# Nanobody substitutions against a bacterial histidine kinase

Target, a bacterial histidine kinase (possibly one domain): MGRILAVDDEPDMLTLIKMIVEGYSDHQVTTTNNPMEVAELLTKERFDLIITDLKMPGMDGMELLELVKKYENDSLVLMLTAFGSMASAEEAVAKGAFDYISKPFRKEQLLLAIDKAMRWREMALQIKELQGKLEKE

Starting nanobody, numbered sequentially like the target: QVQLQESGGGLVQAGGSLRLSCAASGTTFSINILGWYRQAPGKERELVAGIFADGRTNYADSVKSRFTISRDNAKNTVYLQMNSLKPEDTAVYYCAAADEDDVGKFYWGQGTQVTVSS

Predicted structure:
């Protein structure tokens, strides 16, 4: 079971993401339609994955990516992007986002992207643990 | 264009039952995700129950075992059977529909009031 934060200025997108993910997995989704709240949420909870829209008023997904990196909690970032924003999505991955999904997307695309992110995170944490053991020896 | 209309709300004593219905027009239910949400005064709208095109269901923990969601595609209708009602179930209940193939398209009903008295 993973903890997911979904950030999008469109409340219906958040509602649908939460419904789909919690309906097809044992992951728990927290939502916010205000990207300015993310800093506070990160101090209150640990999230394995953050799903964010790339273009939002106030703070866009690139700024959110930089904020998440500050918290050093190994959260992965998955970007949602409009078709016309593919260059920005590629830039986000180059700067450390795990992946992106182009809108419009299907339920199966969302679930697959989350599954890939959660499996990657589990593997990354295992490598970190092994590296810690080697350093002790 | 999907249009959703709820019915079956009302006033009921604690421990009682109600059955909500939601009729759809403008598209078929066979391809949609369907759900019931509720909103009490001063609170955020929350999921009560969802049913997917493949028949999978999910429920809020607070209503699990007491509420049952079902769908009848021949009648273009989704139902919420609410048993063992509690005062904290008092809310406006909204039917919702979504498109599994274009995530972000979401449709809301107008809502039906459910009031559970002690």
């Amino acid at each position: 079971m993973g903890r997911i934060l979904a950030v999008d200025d469109e409340p219906d997108m958040l509602t649908l993401i939460k419904m789909i993910v919690e309906g097809y997995s044992d992951h728990q989704v927290t939502t916010t339609n205000n990207p300015m709240e993310v800093a506070e949420l990160l101090t209150k909870e640990r999230f394995d994955l953050i799903i964010t829209d790339l273009k939002m008023p106030g703070m866009d997904g690139m700024e959110l990516l930089e904020l998440v990196k500050k918290y050093e909690n190994d959260s992965l970032v998955l970007m949602l992007t409009a078709f016309g924003s593919m260059a920005s999505a590629e830039e986000a991955v180059a700067k450390g986002a795990f992946d992106y999904i182009s809108k419009p997307f299907r339920k199966e695309q969302l679930l697959l992207a989350i599954d890939k992110a959660m499996r990657w995170r589990e593997m990354a944490l295992q490598i970190k643990e092994l590296q810690g053991k080697l350093e002790k020896e | 264009q999907v249009q959703l209309q709820e019915s079956g709300g009302g006033l009921v004593q604690a421990g009682g039952s109600l059955r909500l219905s939601c009729a759809a027009s403008g598209t078929t239910f066979s391809i949609n995700i369907l759900g019931w949400y509720r909103q009490a005064p001063g609170k955020e709208r929350e999921l009560v129950a969802g049913i997917f095109a493949d028949g999978r269901t999910n429920y809020a923990d607070s209503v699990k075992s007491r509420f049952t969601i079902s769908r009848d595609n021949a009648k273009n209708t989704v139902y919420l059977q609410m048993n063992s009602l509690k005062p904290e179930d008092t809310a406006v209940y909204y039917c919702a529909a979504a498109d599994e193939d274009d995530v972000g398209k979401f449709y809301w009903g107008q809502g039906t009031q459910v009031t559970v008295s002690s």

All structures and outcomes here are computed predictions, untested by experiment.

## Round 1: D101N

Is D101N predicted to bind better or worse than the parent, the best design so far? Better, so it is kept. The binder's Asp101, in CDR3, sits near the target's Glu108. Neutral asparagine only grazes the target's Phe105 and Arg106, so the gain probably comes from removing like-charge repulsion.

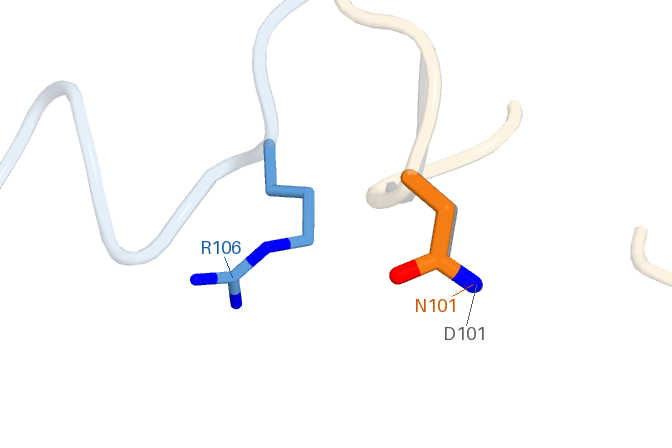
D101N beside the target's Arg106, with the old side chain gray, the new one orange and the target blue. Only one of the repeated predictions is pictured each time, with dashes for its possible hydrogen bonds; only those that persist from model to model count as bonds in the text.

## Round 2: I33W

Could I33W tighten the predicted hold? No, it loosens it greatly, and the parent stays. The binder's Ile33, in CDR1, rests against the target's Met19 and Ile20. Tryptophan yields no reliable binding pose, perhaps because its rings are too bulky for this spot.

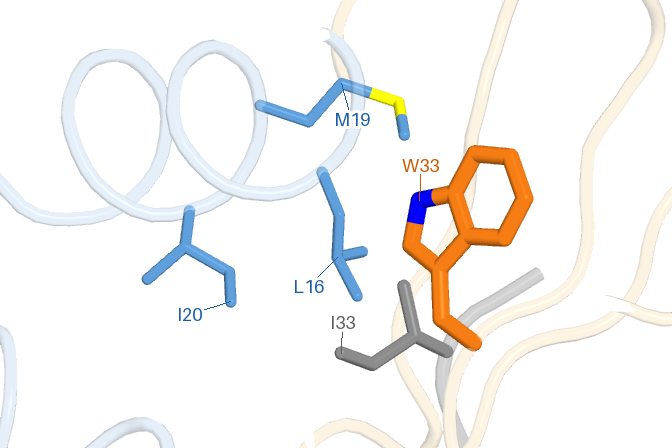
I33W with the target's Leu16, Met19 and Ile20.

## Round 3: F106L

Does F106L compromise predicted binding? It strengthens it and is carried forward. Both side chains at this CDR3 position meet the target's Asp12, Thr15 and Leu16, so the contacts do not explain the gain. Leucine may simply fit the helix surface better.

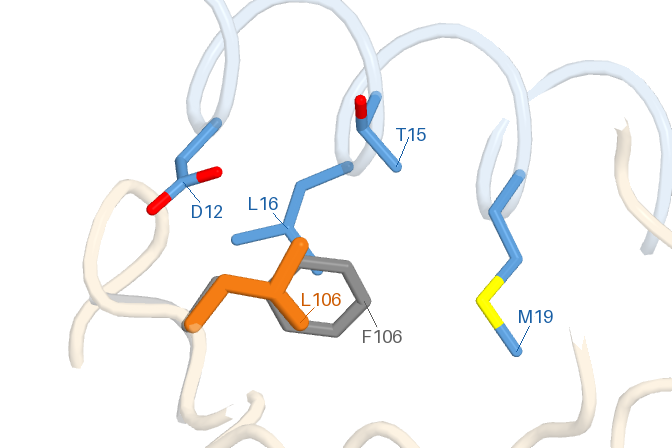
F106L with the target's Asp12, Thr15, Leu16 and Met19.

## Round 4: G104F/K105Q/L106R

What is the predicted effect of G104F/K105Q/L106R on binding? Strongly negative, so all three are dropped. In the parent's CDR3, Gly104 and Lys105 only skim the target, while Leu106 lies against it. The variant finds no dependable pose. Placing charged arginine beside the target's hydrophobic Leu16 is a plausible cause, but no substitution is isolated.

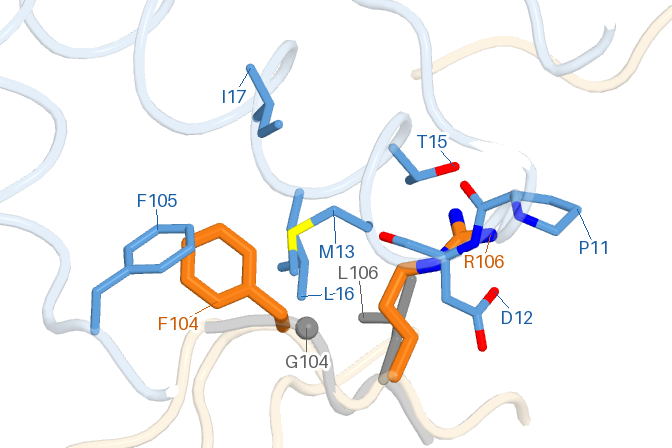
L106R and G104F laid onto the earlier pose, near the target's Asp12, Met13, Thr15 and Leu16.

## Round 5: G104Y

Which way does predicted affinity move with G104Y? It stays about level, and the parent remains. Where glycine brushed the target's Asp12, Met13 and Leu16, tyrosine reaches its Pro104, as does the binder's Asp102. The binder's Ala98 and Val103 lose the target's Leu16 and Arg106 respectively, so gains and losses may cancel.

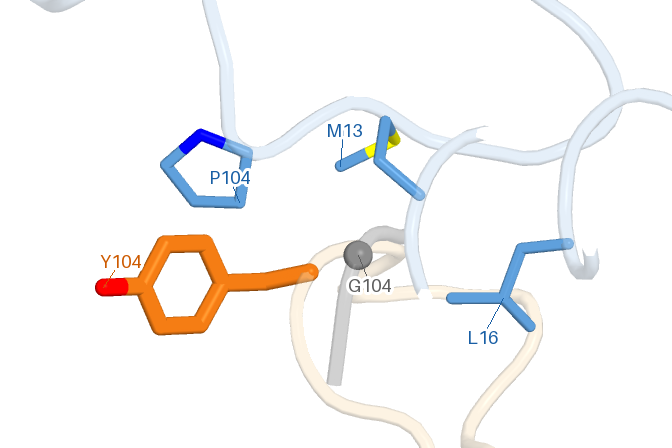
G104Y with the target's Met13, Leu16 and Pro104.

## Round 6: A98W

Would A98W be expected to bind better or worse than the parent? Far worse, and it is discarded. In CDR3, alanine touches the target's Leu16, and tryptophan adds Met19. However, the binder's Phe52, Glu100 and Leu106 lose the target's Gly23, Lys107 and Thr15 respectively. The large ring seems to push the surrounding interface out of place.

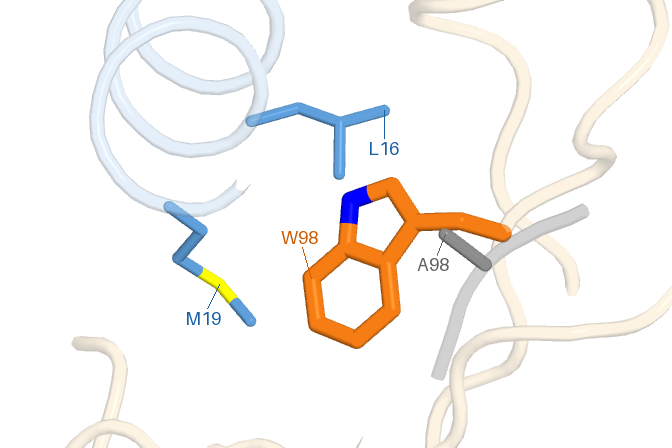
A98W with the target's Leu16 and Met19.

## Round 7: R56T/N101R/L106R

Could R56T/N101R/L106R give a tighter modelled hold? No, a much looser one, and the set is dropped. The binder's Thr56, in CDR2, keeps arginine's contact with the target's Tyr24. Its Arg101 meets the target's Arg106, pairing like charges, while its own Arg106 retains the target's Asp12 and Leu16 but loses Thr15. Either new arginine could be costly, despite a few contacts gained elsewhere.

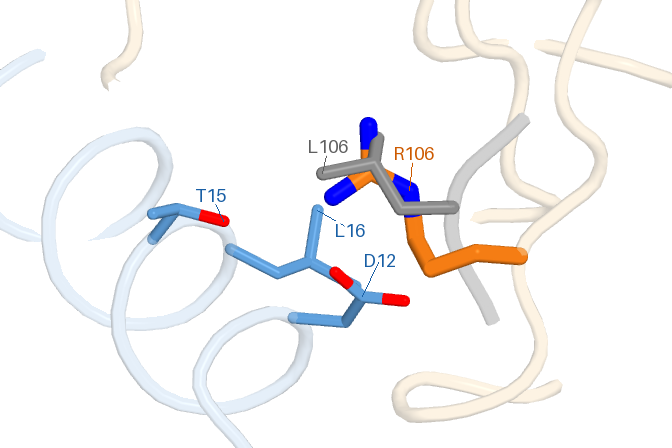
L106R with the target's Asp12, Thr15 and Leu16.

## Round 8: K105V

Does K105V compromise predicted binding? No, binding is about the same, and the parent stands. Lysine and valine at this CDR3 position both make only glancing contact with the target's Leu16, which suggests the side chain contributes little.

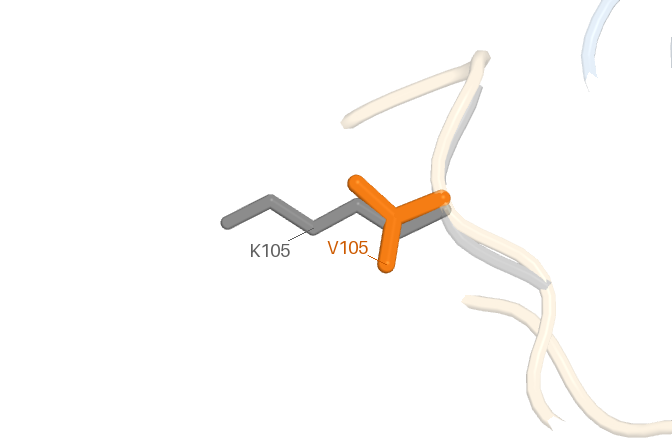
K105V, with no target residue close enough to draw.

## Round 9: F52K

How does F52K affect predicted binding? Very negatively, so phenylalanine stays. The binder's Phe52, in CDR2, covers the target's Met19, Ile20, Gly23 and Tyr24. With lysine, no credible pose emerges. A flexible, charged chain is probably a poor replacement for a flat ring on this largely nonpolar patch.

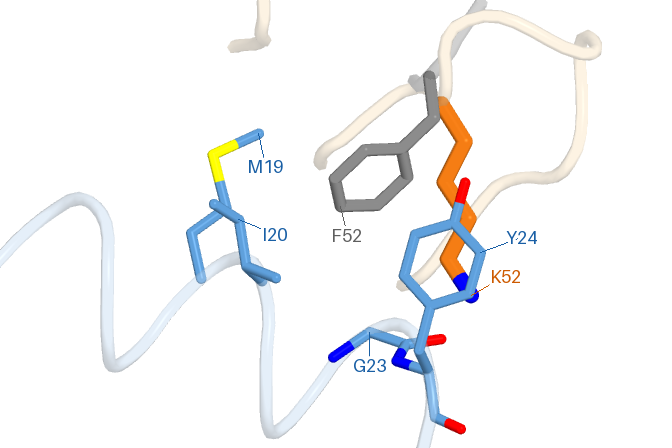
F52K laid onto the earlier pose, with the target's Met19, Ile20, Gly23 and Tyr24.

## Round 10: R56V/N101W/V103D

Where does predicted affinity go with R56V/N101W/V103D? Sharply downward, and none is kept. The binder's Val56 touches the target's Gly23 and Tyr24, and its Trp101 lies along the target's Pro104 to Arg106.

The larger loss of contact is in CDR3 at position 103. Valine nestles among the target's Leu16, Ile20, Phe105, Arg106 and Lys107, with a backbone hydrogen bond to Phe105. Aspartate merely grazes Met13 and Pro104, and the backbone bond passes to the binder's Asp102. Losing this hydrophobic anchor is the likeliest cause, though the three substitutions are not separated.

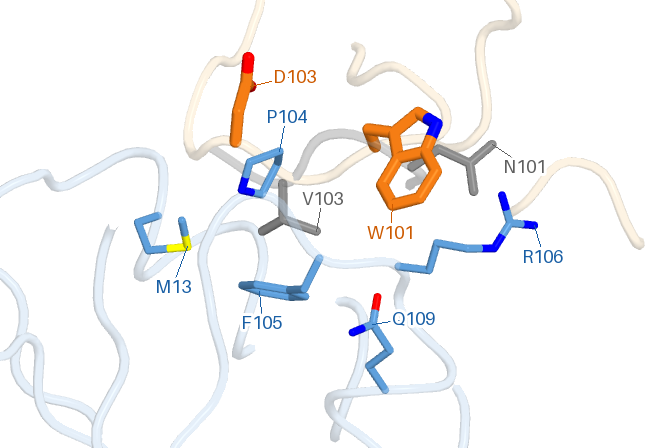
V103D and N101W, with the old binder laid onto the new pose, near the target's Met13, Pro104, Phe105 and Arg106.

## Round 11: V103G

Is V103G predicted to bind better or worse than the parent? Far worse, so valine remains. Glycine preserves the backbone hydrogen bond to the target's Phe105 but gives up all of valine's packing. The bond alone appears insufficient without a side chain filling the space by the target's Leu16 and Ile20.

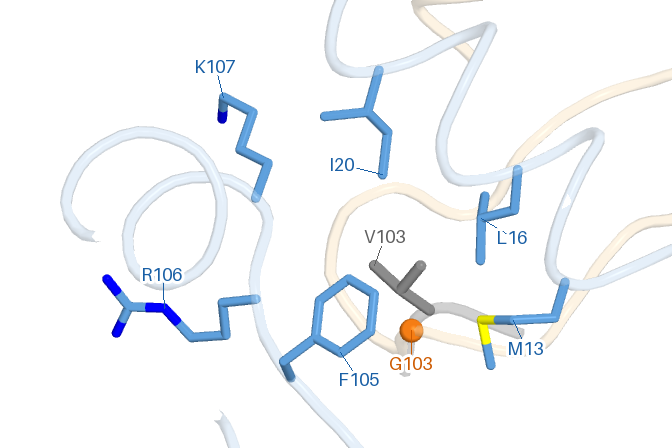
V103G with the target's Leu16, Ile20, Phe105, Arg106 and Lys107.

## Round 12: I51N

Could I51N tighten the predicted hold? No, the hold stays similar, and the parent is retained. The binder's Ile51, in CDR2, hardly reaches the target's Met19, and asparagine makes no lasting contact. The binder's Phe52 loses the target's Ile20, and Glu100 replaces Asp54 as its hydrogen-bond partner for the target's Tyr24, apparently at little cost.

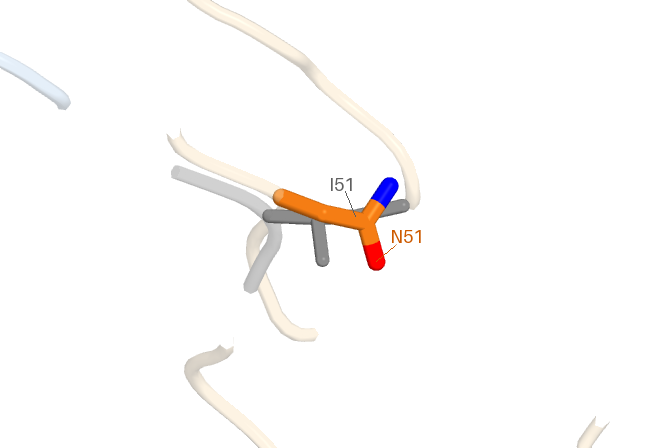
I51N, with no target residue within drawing range.

## Round 13: F52Y

Does F52Y compromise predicted binding? It improves it, and the variant becomes the parent. Tyrosine loses the target's Ile20 but still covers Met19, Gly23 and Tyr24, and adds a hydrogen bond to the Met19 backbone. The binder's framework Tyr37 gains contact with that methionine too. The target's Tyr24 again switches partners, but that accompanied no gain in round 12, so the new hydroxyl's bond is the likelier explanation.

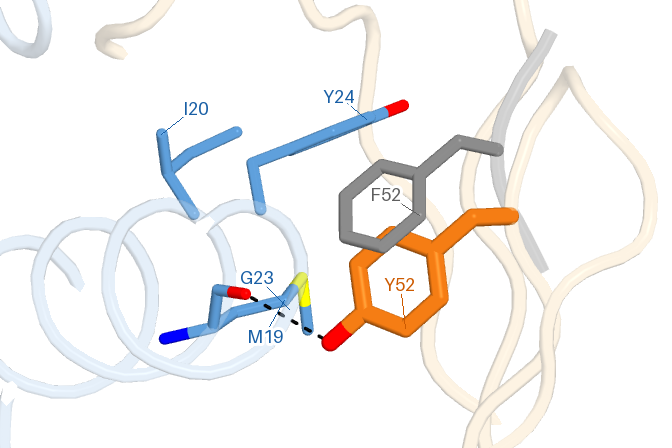
F52Y with the target's Met19, Ile20, Gly23 and Tyr24.

## Round 14: G104E

What is the predicted effect of G104E on binding? Neutral, so the parent stays. Glycine lightly touches the target's Met13, Leu16 and Pro104, whereas glutamate settles against Pro104. As with tyrosine, that contact seems to add little.

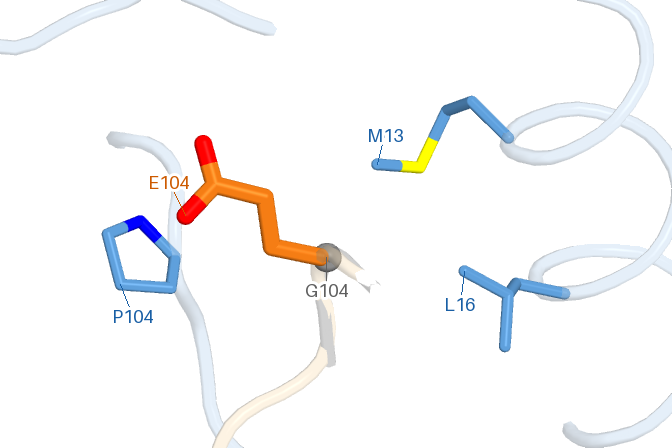
G104E with the target's Met13, Leu16 and Pro104.

## Round 15: I33S/Y52L/L106R

Which direction does predicted affinity take with I33S/Y52L/L106R? Steeply downward, and the set is rejected. No trustworthy pose remains. The binder's Ile33 and Tyr52 both contacted the target's Met19, and its Leu106 met the same helix at Asp12, Thr15 and Leu16. Shrinking two of these side chains and charging the third probably removes too much nonpolar packing, though blame cannot be divided.

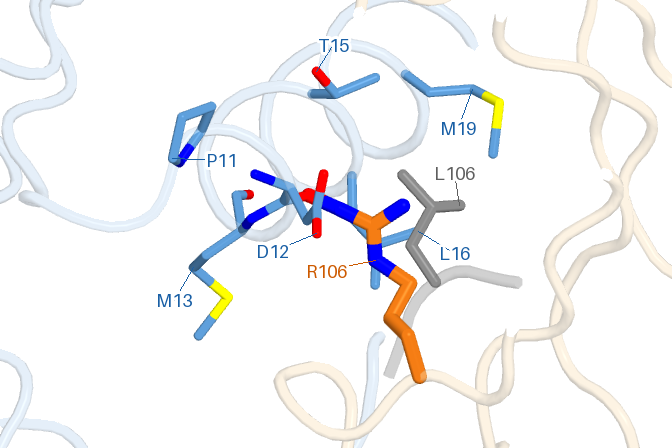
L106R with the target's Asp12, Thr15, Leu16 and Met19.

## Round 16: L106V

Would L106V be expected to bind better or worse than the parent? Far worse, so leucine stays. Valine keeps the target's Asp12 and Thr15 but loses Leu16, which both leucine and phenylalanine reach. It is probably too short, and new contacts from the binder's Ile33, Ala98 and Val103 do not compensate.

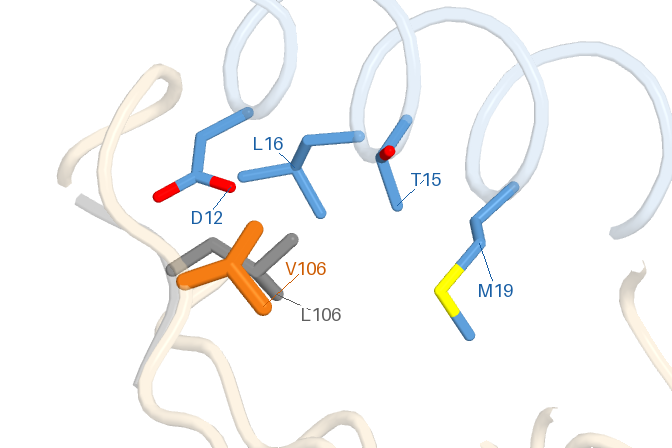
L106V with the target's Asp12, Thr15, Leu16 and Met19.

## Round 17: I33M/L34N/G104E

Could I33M/L34N/G104E give a tighter modelled hold? Yes, and all three are kept. In the parent, Ile33 contacts only the target's Met19, whereas flexible methionine also reaches Ile20. The binder's Asn34 brushes Met19, where leucine had no steady contact, and its Glu104 meets the target's Pro104. Its Glu100 also gains packing against the target's Tyr24. Since G104E alone was neutral, the CDR1 pair may matter more, but neither is isolated.

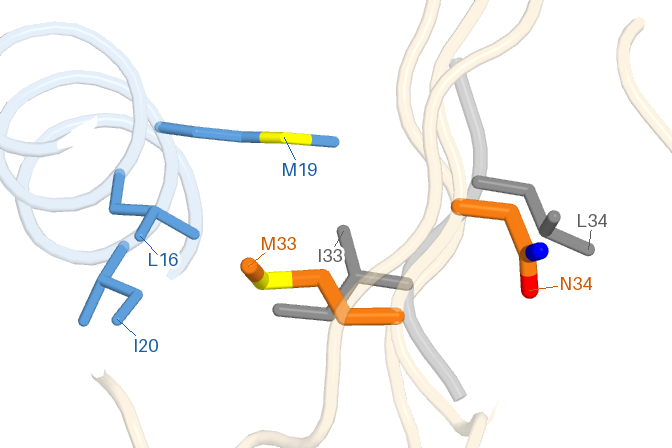
I33M and L34N with the target's Leu16, Met19 and Ile20.

## What the target wants from a binder

The best design carries I33M/L34N/F52Y/D101N/G104E/F106L and is predicted to bind far better than the start, with a confidently modelled interface.

Its sequence: QVQLQESGGGLVQAGGSLRLSCAASGTTFSINMNGWYRQAPGKERELVAGIYADGRTNYADSVKSRFTISRDNAKNTVYLQMNSLKPEDTAVYYCAAADENDVEKLYWGQGTQVTVSS

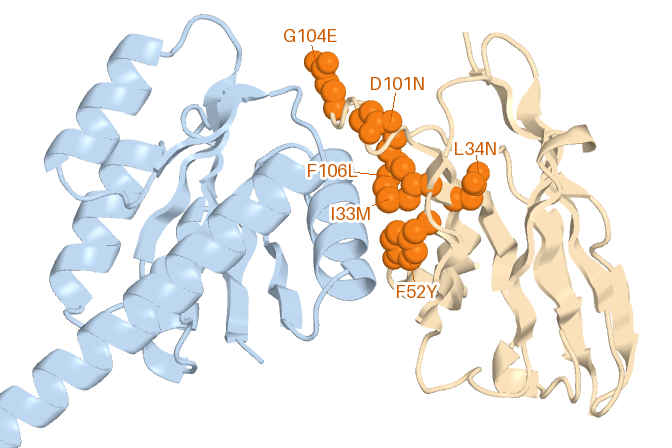
The final complex, with the target pale blue, the binder pale orange and the changed side chains as orange spheres.

The predictions favor well-fitted, mostly nonpolar side chains along the target's helical surface from Asp12 to Tyr24. On the binder, that means leucine at 106, long enough to reach the target's Leu16, and valine at 103, wedged among the target's Leu16, Ile20 and Phe105. Position 52 suits an aromatic ring, preferably tyrosine with its backbone hydrogen bond. Position 33 suits methionine or isoleucine, and 101 does better with neutral asparagine than with aspartate.

Unchanged binder residues complete the modelled interface. Glu100 forms a salt bridge with the target's Lys107 and a hydrogen bond with Tyr24, Trp108 hydrogen-bonds to the target's Asp12, and Tyr37 lies against its Thr15 and Met19. Binder positions 51, 104 and 105 tolerate the single substitutions tried.

The predictions argue against tryptophan at binder positions 33 or 98, lysine at 52, and shrinking 103 to glycine or 106 to valine. Aspartate at 103 and arginine at 106 also look unfavorable, although both were tried only alongside other substitutions.